Researcher: The target is an HTH gntR-type domain-containing protein from Thermobifida.

Target sequence: MEWTVPSDRYGPDTDIDAEAADPVWVQLASILAARIVAGRYQRGRVIPSENQVIGEFGVARSTVRKAVKLLVEEGLVRTVHGRGSYVREDLDV

Starting nanobody, numbered sequentially along the chain: QVQLQESGGGLVQAGGSLRLSCAVSGISSPLRRMYWYRQAPGKQRELVAIIIILDITKYADSAKGRFTISRDNTKNTVYLQMDNLKPEDTAVYYCNARRGDDSYWGQGTQVTVSS

This is the structural model for those sequences.
């Protein structure tokens, strides 16, 4: 993996801490971004669905939607209606 | 309209350092996918460094360990700190910003490294 995540930031296996200063949706977006750059979610492939993310992290649907919206706005994923959110292929080219 | 302006290039001796800046204007919100590219005479433009959300970064092998990309969102500015410069780093350096499918380029800044 050639991507570098600052050591004081969220990683792909960080647990959500509901008592932390960062809002839960920020923590989730950060973990998902770390997973994308780690290659756990491959370029051009779908990230986990809303239901899968809810199930994994135990968070509200609105939290998942905020997190994914940030990933879309930041250009890490692209939403394809009826198919899901896909990791953008042009991240490192 | 979105405009990117590079600065900080120049002539430097091998082993020296330069800091390039890319100021972004004409936007209502920060562009967070930011790239540095370079193009030497007679060569294809090549990726040097990337910075995305959470200050997650990636470097070309030729830059790793010597160059550092960073940004200051309060100034809408991205930096490339270049240390231990070599003659093969001589090129025009371009910043590139992306929003969705849109891509914006600066005019470039010349870096010349003499031996």
């Amino acid at each position: 993996m050639e991507w570098t995540v600052p050591s004081d930031r969220y990683g792909p296996d960080t647990d959500i801490d509901a008592e932390a200063a960062d809002p839960v949706w920020v923590q989730l977006a950060s973990i998902l971004a770390a997973r994308i750059v780690a290659g756990r979610y491959q370029r051009g492939r779908v990230i986990p669905s809303e239901n899968q993310v809810i199930g994994e992290f135990g968070v509200a649907r609105s939290t998942v939607r905020k997190a994914v919206k940030l990933l879309v706005e930041e250009g890490l994923v692209r939403t394809v209606h009826g198919r899901g959110s896909y990791v953008r292929e042009d991240l490192d080219v | 309209q979105v405009q990117l302006q590079e600065s900080g290039g120049g002539l430097v001796q091998a082993g020296g350092s330069l800091r390039l800046s890319c100021a972004v204007s004409g936007i209502s919100s920060p562009l967070r996918r930011m790239y540095w590219y370079r193009q030497a005479p007679g060569k294809q433009r090549e990726l040097v460094a990337i910075i995305i959300i959470l200050d997650i970064t990636k470097y070309a092998d030729s830059a790793k360990g010597r160059f550092t990309i960073s940004r200051d969102n309060t100034k809408n500015t991205v930096y490339l700190q270049m240390d231990n410069l070599k003659p093969e780093d001589t090129a025009v350096y371009y910043c590139n910003a992306r929003r969705g499918d849109d891509s914006y380029w600066g005019q470039g800044t010349q870096v010349t490294v003499s031996s």

Nothing here is measured: all structures and effects on binding are computed predictions.

The first trial changes the binder's Pro30 to Leu, in CDR1. How does it fare?

Modeller: It ranks far lower. Pro30 has no stable contact with the target, and the Leu variant cannot be placed reliably, so contacts offer no explanation. Proline's rigidity may help this version of the loop.

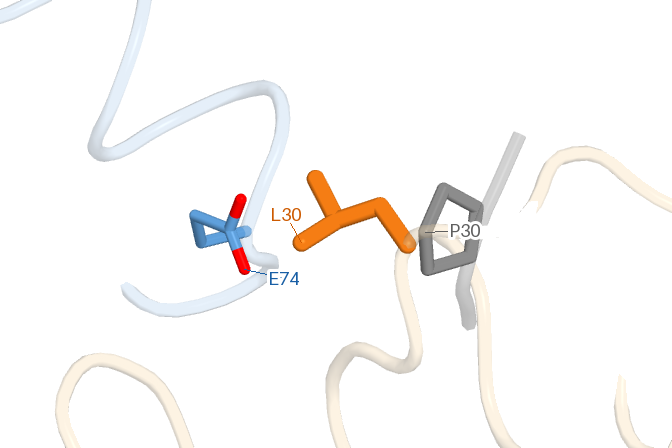
Pro30 to Leu laid onto the earlier pose near target Glu74, with the old side chain gray, the new one orange and target residues blue. Each close-up shows one of several predicted models, with close polar atoms joined by dashes; the text counts only contacts that most of the models share.

Researcher: What about Ile56 to Leu, in CDR2?

Modeller: That is predicted to weaken binding greatly. Ile56 nestles against the target's Trp3, Val5 and Val37, whereas Leu leaves the pose uncertain. Both are hydrophobic but branch differently, so shape probably matters here.

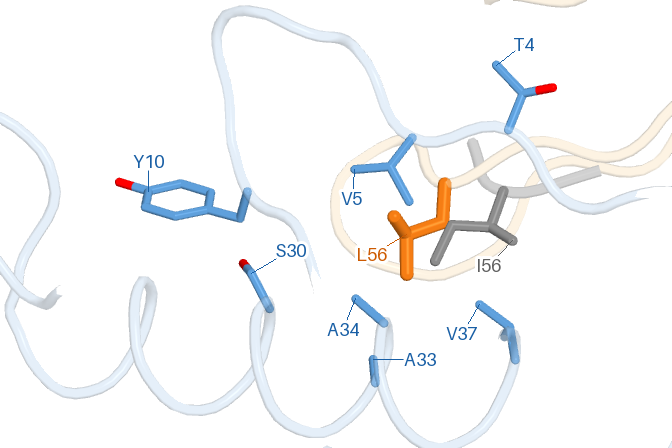
Ile56 to Leu, with target Val5, Ala33, Ala34 and Val37.

Researcher: And Arg32 to Lys, in CDR1?

Modeller: Much lower in rank. Arg32 lies against target Glu74 and forms a salt bridge with it. Lys retains the charge but yields no dependable complex, so charge alone seems insufficient in this template.

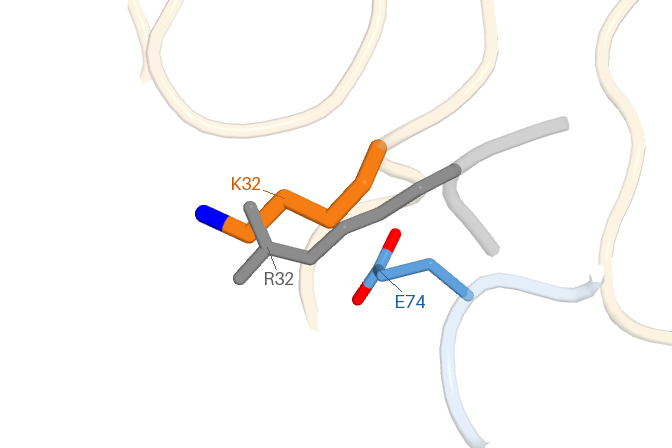
Arg32 to Lys beside target Glu74.

Researcher: Suppose CDR2 takes Ile52 to Ser, Leu54 to Trp, Asp55 to Trp and Thr57 to Tyr together.

Modeller: Predicted binding weakens sharply, with no settled pose. In the template, Ile52 rests on target Trp3 and Leu76, Leu54 meets Ser30, Asp55 grazes the area around Arg9, and Thr57 hydrogen-bonds to Thr4 through their backbones. Lost hydrophobic contact or crowding by the tryptophans could be responsible, but the effects cannot be separated.

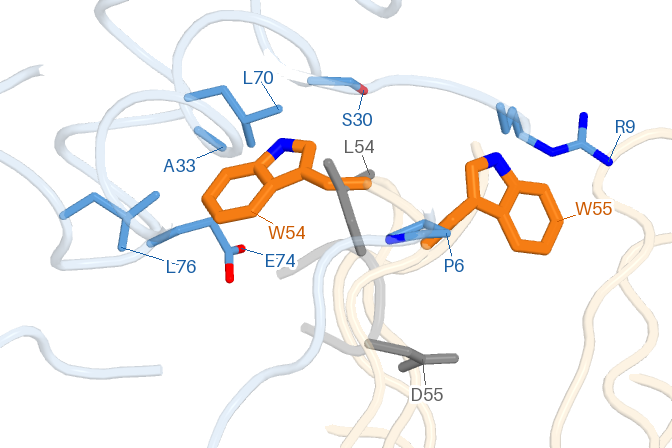
Leu54 to Trp and Asp55 to Trp, with target Pro6, Arg9, Ser30 and Ala33.

Researcher: What does Leu54 to Gly do alone?

Modeller: It ranks higher and becomes the template. Leu leaned on target Ser30, while Gly only brushes Pro6, Arg9 and Ser30. Elsewhere, the binder's Ile56 gains target Ala33 and Arg32 gains Leu70, although Ile53 loses Leu76 and Arg33 loses its salt bridge to Asp90. Removing the side chain may let the loop settle better against the target helix.

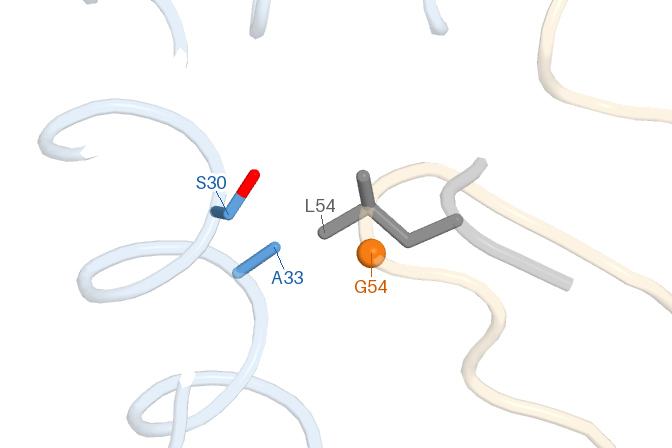
Leu54 to Gly near target Ser30 and Ala33.

Researcher: Next come Leu31 to Ile, Asp55 to Gly, Ile56 to Pro and, in CDR3, Arg99 to Asn.

Modeller: The combination ranks far lower and has no trustworthy pose. Leu31 had no lasting contact, but Asp55 formed a salt bridge with target Arg9, Ile56 filled the hydrophobic patch, and Arg99 lay against Glu73. Any of those losses could matter.

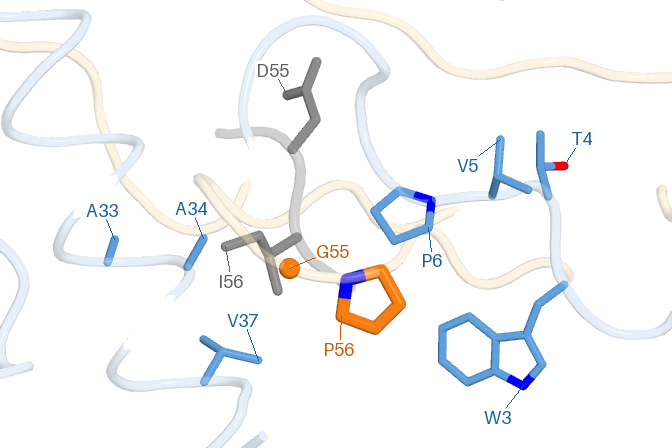
Ile56 to Pro and Asp55 to Gly, with target Trp3, Val5, Pro6 and Val37.

Researcher: How about Ile56 to Arg by itself?

Modeller: A large weakening of binding is predicted, and the placement becomes unreliable. Ile56 now sits among the target's Trp3, Val5, Ala33, Ala34 and Val37. A long, charged side chain probably suits that nonpolar patch poorly.

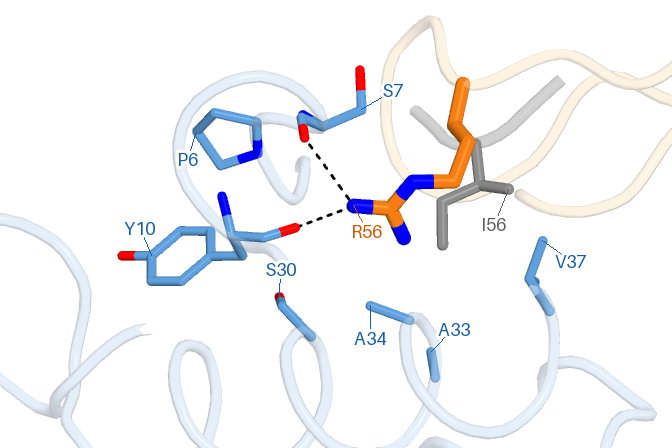
Ile56 to Arg, with target Tyr10, Ala33, Ala34 and Val37.

Researcher: What happens with Pro30 to Leu on the current template?

Modeller: This time it ranks higher and is kept. Pro had no stable contact, and Leu just reaches target Trp25. The binder's Arg32 gains a salt bridge with Glu73, Arg33 trades backbone partners Gly75 and Asp90 for Val93, and Ile50 loses Asp92. The gain may come from this rearrangement. Only Gly54 distinguishes this variant from the first trial's, so the mutation's effect depends on its context.

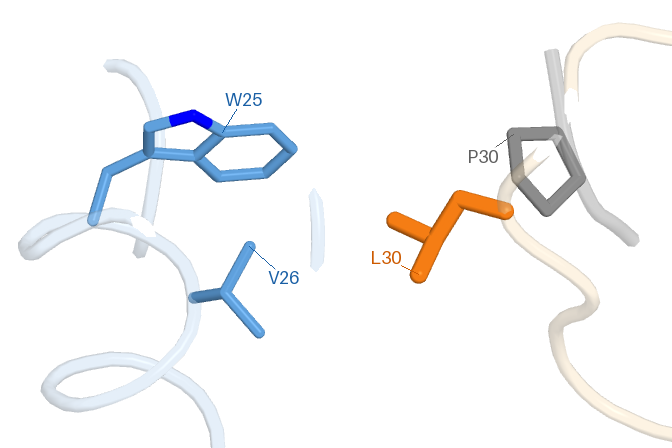
Pro30 to Leu near target Trp25 and Val26, with the old binder laid onto the new pose.

Researcher: Now take Arg32 to Tyr, Asp55 to Glu, Ile56 to Arg and Thr57 to Val.

Modeller: The rank drops steeply, with no credible complex. The template's Arg32 and Asp55 form salt bridges with target Glu73 and Arg9, and Thr57 pairs with Thr4's backbone. Replacing Ile56 with Arg is a plausible culprit given its earlier result, though this trial doesn't isolate it.

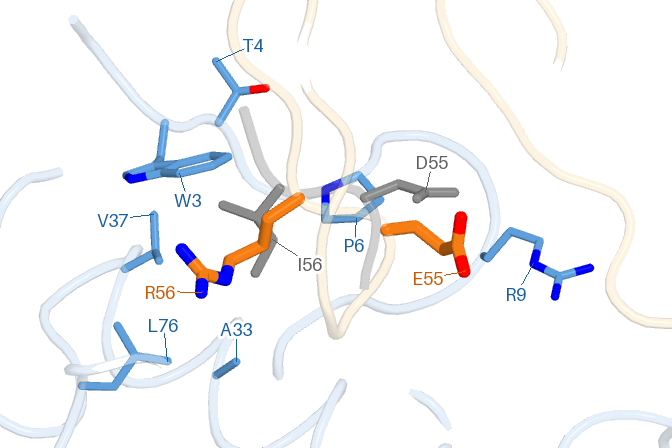
Ile56 to Arg and Asp55 to Glu, with target Trp3, Arg9, Ala33 and Val37.

Researcher: And Ser28 to Asp in CDR1, with Gly100 to Leu in CDR3?

Modeller: The pair is predicted to strengthen binding, and both carry forward. Position 28 has no steady contact either way. Leu100 lies against target Glu73, which Gly did not, while Arg32 loses its salt bridge to that glutamate. Leucine may cover the nonpolar stretch of Glu73, but the credit belongs to the pair.

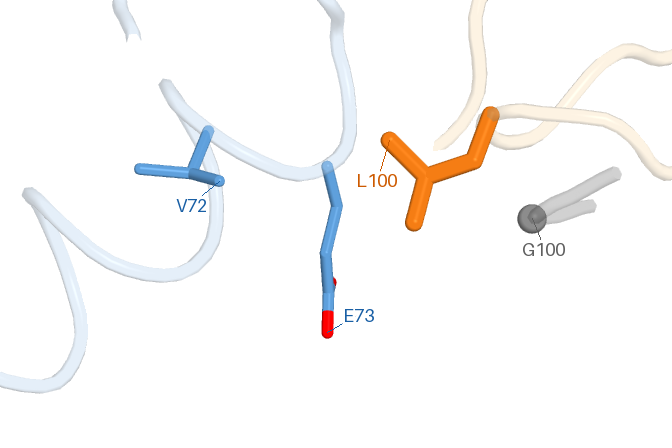
Gly100 to Leu beside target Val72 and Glu73.

Researcher: Then what does Leu100 to Ala do?

Modeller: It ranks lower. Ala forms a backbone hydrogen bond with target Glu73 but gives up leucine's packing, which suggests the larger side chain is useful.

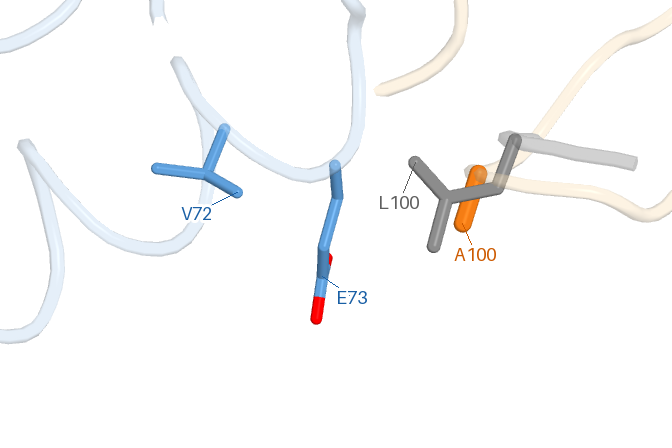
Leu100 to Ala beside target Val72 and Glu73.

Researcher: What about Arg33 to Leu in CDR1, with Tyr59 to Met in CDR2?

Modeller: Weaker binding is predicted. Arg33 hydrogen-bonds to the backbones of target Glu74 and Leu91, whereas Leu merely rests on Glu74. Met59 loses tyrosine's faint contact with target Met1, and the binder's Leu31 loses Trp25 and Leu70, although Arg32 gains Leu70. The missing hydrogen bonds may contribute.

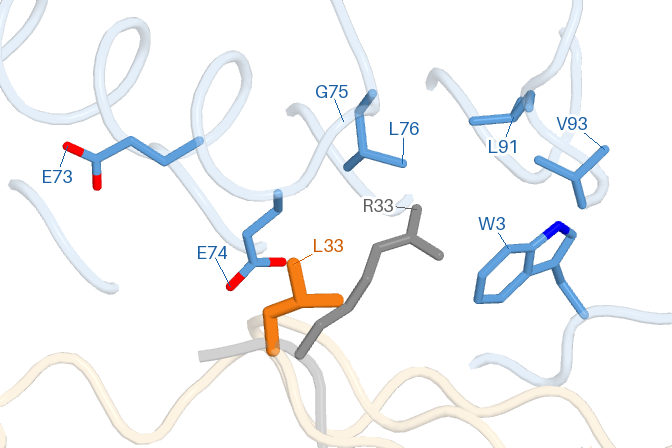
Arg33 to Leu, with target Glu74, Gly75, Leu91 and Val93.

Researcher: And Tyr59 to Trp alone?

Modeller: Also lower in rank. Only the slight contact with target Met1 disappears, which hardly explains the result.

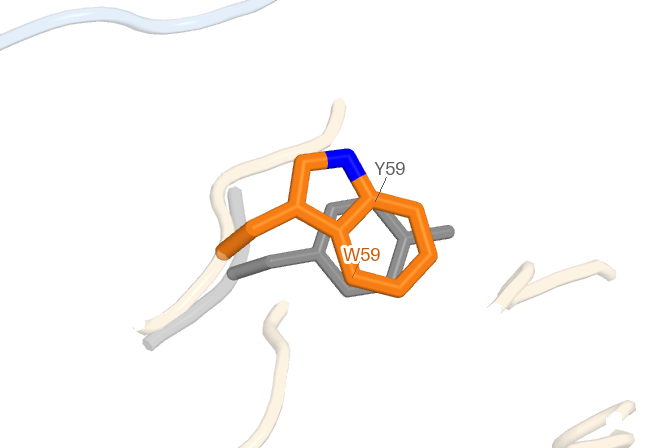
Tyr59 to Trp, with no target residue close enough to draw.

Researcher: How does Arg33 to Tyr fare?

Modeller: It is predicted to weaken binding greatly. Tyr adds packing against target Trp3, Glu74 and Leu76 and still bonds to Leu91's backbone, but loses arginine's bond to the backbone of Glu74. The contacts don't account for so large a drop. Arginine's charge and flexible reach may suit this acidic neighborhood better than either Tyr or Leu.

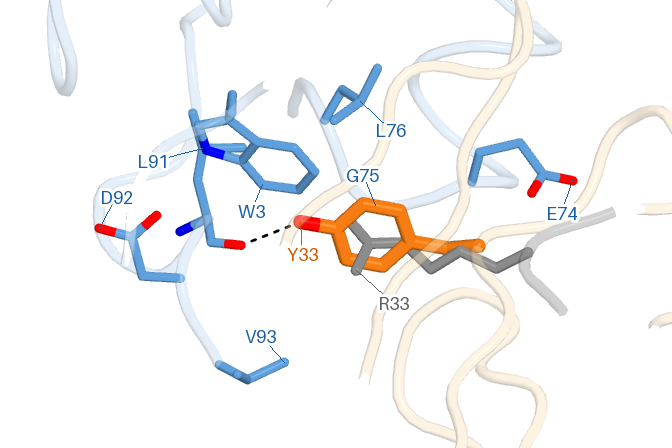
Arg33 to Tyr, with target Trp3, Glu74, Leu76 and Leu91.

Researcher: What about Arg98 to Trp, in CDR3?

Modeller: That ranks lower. Arg hydrogen-bonds to the backbone of target Val93, while Trp lies against Gly75 instead. A bulky, neutral ring may fit poorly near the target's acidic tail.

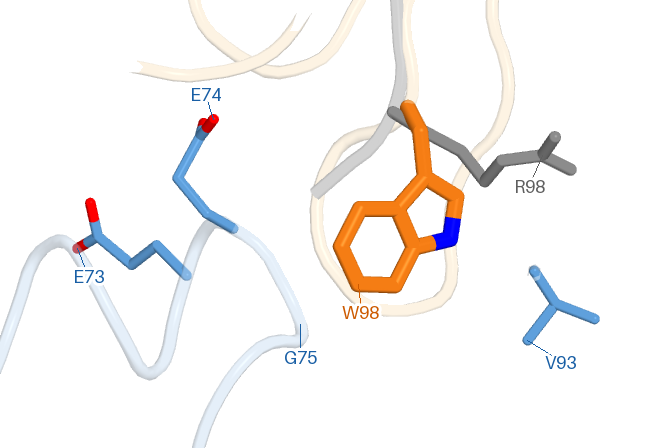
Arg98 to Trp, with target Gly75 and Val93.

Researcher: Consider Asp28 to Ser, Gly54 to Leu, Asp55 to Gly and Leu100 to Arg.

Modeller: Predicted binding falls a long way, and the pose is unresolved. Asp28 had no steady partner, but the other mutations restore bulk near target Ser30, remove the salt bridge to Arg9 and replace the leucine against Glu73. No single one can be blamed.

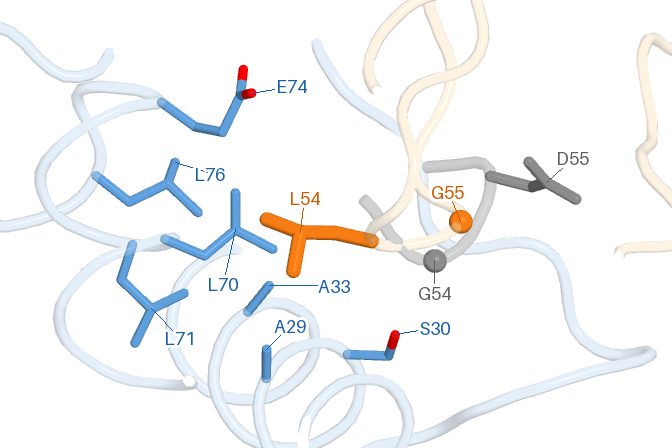
Gly54 to Leu and Asp55 to Gly, with target Ala29, Ser30 and Ala33.

Researcher: And Arg32 to His, Ile50 to Met, Ile53 to Ser and Arg99 to Lys?

Modeller: They rank far lower, without a reliable placement. Arg32 only skimmed target Glu74, but Ile50 rested on Trp3, Ile53 covered Ala29, Ser30 and Leu70, and Arg99 formed a salt bridge with Glu73. Small, polar Ser could leave a gap, though the cause remains open.

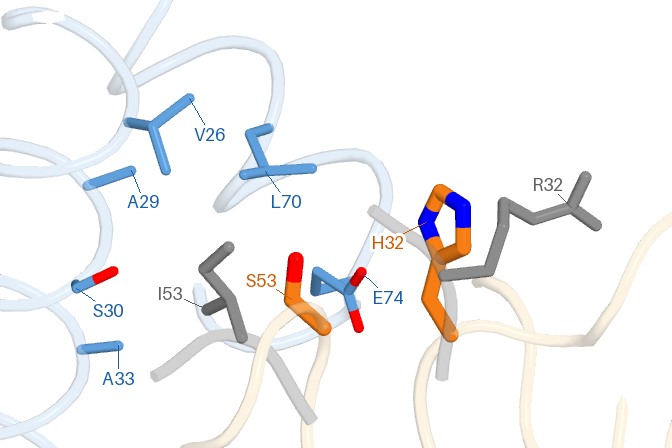
Ile53 to Ser and Arg32 to His, with target Ala29, Ser30, Leu70 and Glu74.

Researcher: What about Leu31 to Phe, Arg32 to Tyr, Thr57 to Tyr and Arg98 to Lys?

Modeller: Together they are predicted to strengthen binding, and all are kept. Phe31 retains leucine's contacts with target Trp25 and Leu70 and adds Val26. Tyr57 preserves the backbone bond to Thr4 while laying its ring against Thr4 and Pro6. Tyr32, like Arg, only skims Glu74, and Lys98 loses the hydrogen bond to Val93. Broader aromatic packing may explain the gain, but no mutation is isolated. Both tyrosines appeared in earlier, lower-ranked combinations, so a group's result says little about each member.

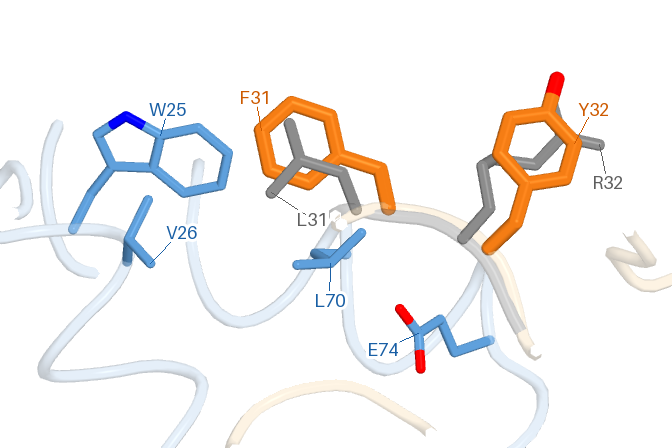
Leu31 to Phe and Arg32 to Tyr, with target Trp25, Val26, Leu70 and Glu74.

Researcher: Which design is best overall?

Modeller: That one, which ranks far above the start and has a confidently predicted interface. It carries Asp28, Leu30, Phe31, Tyr32, Gly54, Tyr57, Lys98 and Leu100.

Final sequence: QVQLQESGGGLVQAGGSLRLSCAVSGIDSLFYRMYWYRQAPGKQRELVAIIIIGDIYKYADSAKGRFTISRDNTKNTVYLQMDNLKPEDTAVYYCNAKRLDDSYWGQGTQVTVSS

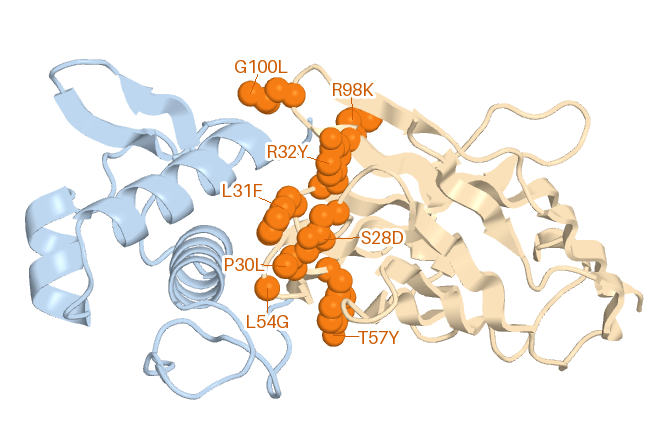
The final complex, with the target pale blue, the binder pale orange and side chains that differ from the start as orange spheres.

Researcher: So what does this target want from a binder?

Modeller: The predictions favor a hydrophobic center. The binder's Ile56 fits among target Trp3, Val5, Ala33, Ala34 and Val37, with Ile50 and Ile52 also on Trp3, Ile53 against Ala29 and Leu70, and Gly at neighboring position 54. Leu30 and Phe31 cover the surface around target Trp25 and Val26, while Tyr57 combines backbone pairing at Thr4 with ring packing on Pro6.

Around that center, they favor Arg33 bonding to the target's backbone, Leu100 beside Glu73, and complementary charges: binder Asp55, Lys58 and Arg99 with target Arg9, Asp92 and Glu73, respectively, although those salt bridges are not tested individually.

They argue against replacing Ile56, even with Leu, and against Tyr at 33, Trp at 59 or 98, and Ala at 100. Positions 30 and 32 appear to depend on the rest of the binder, so judge them in the template at hand.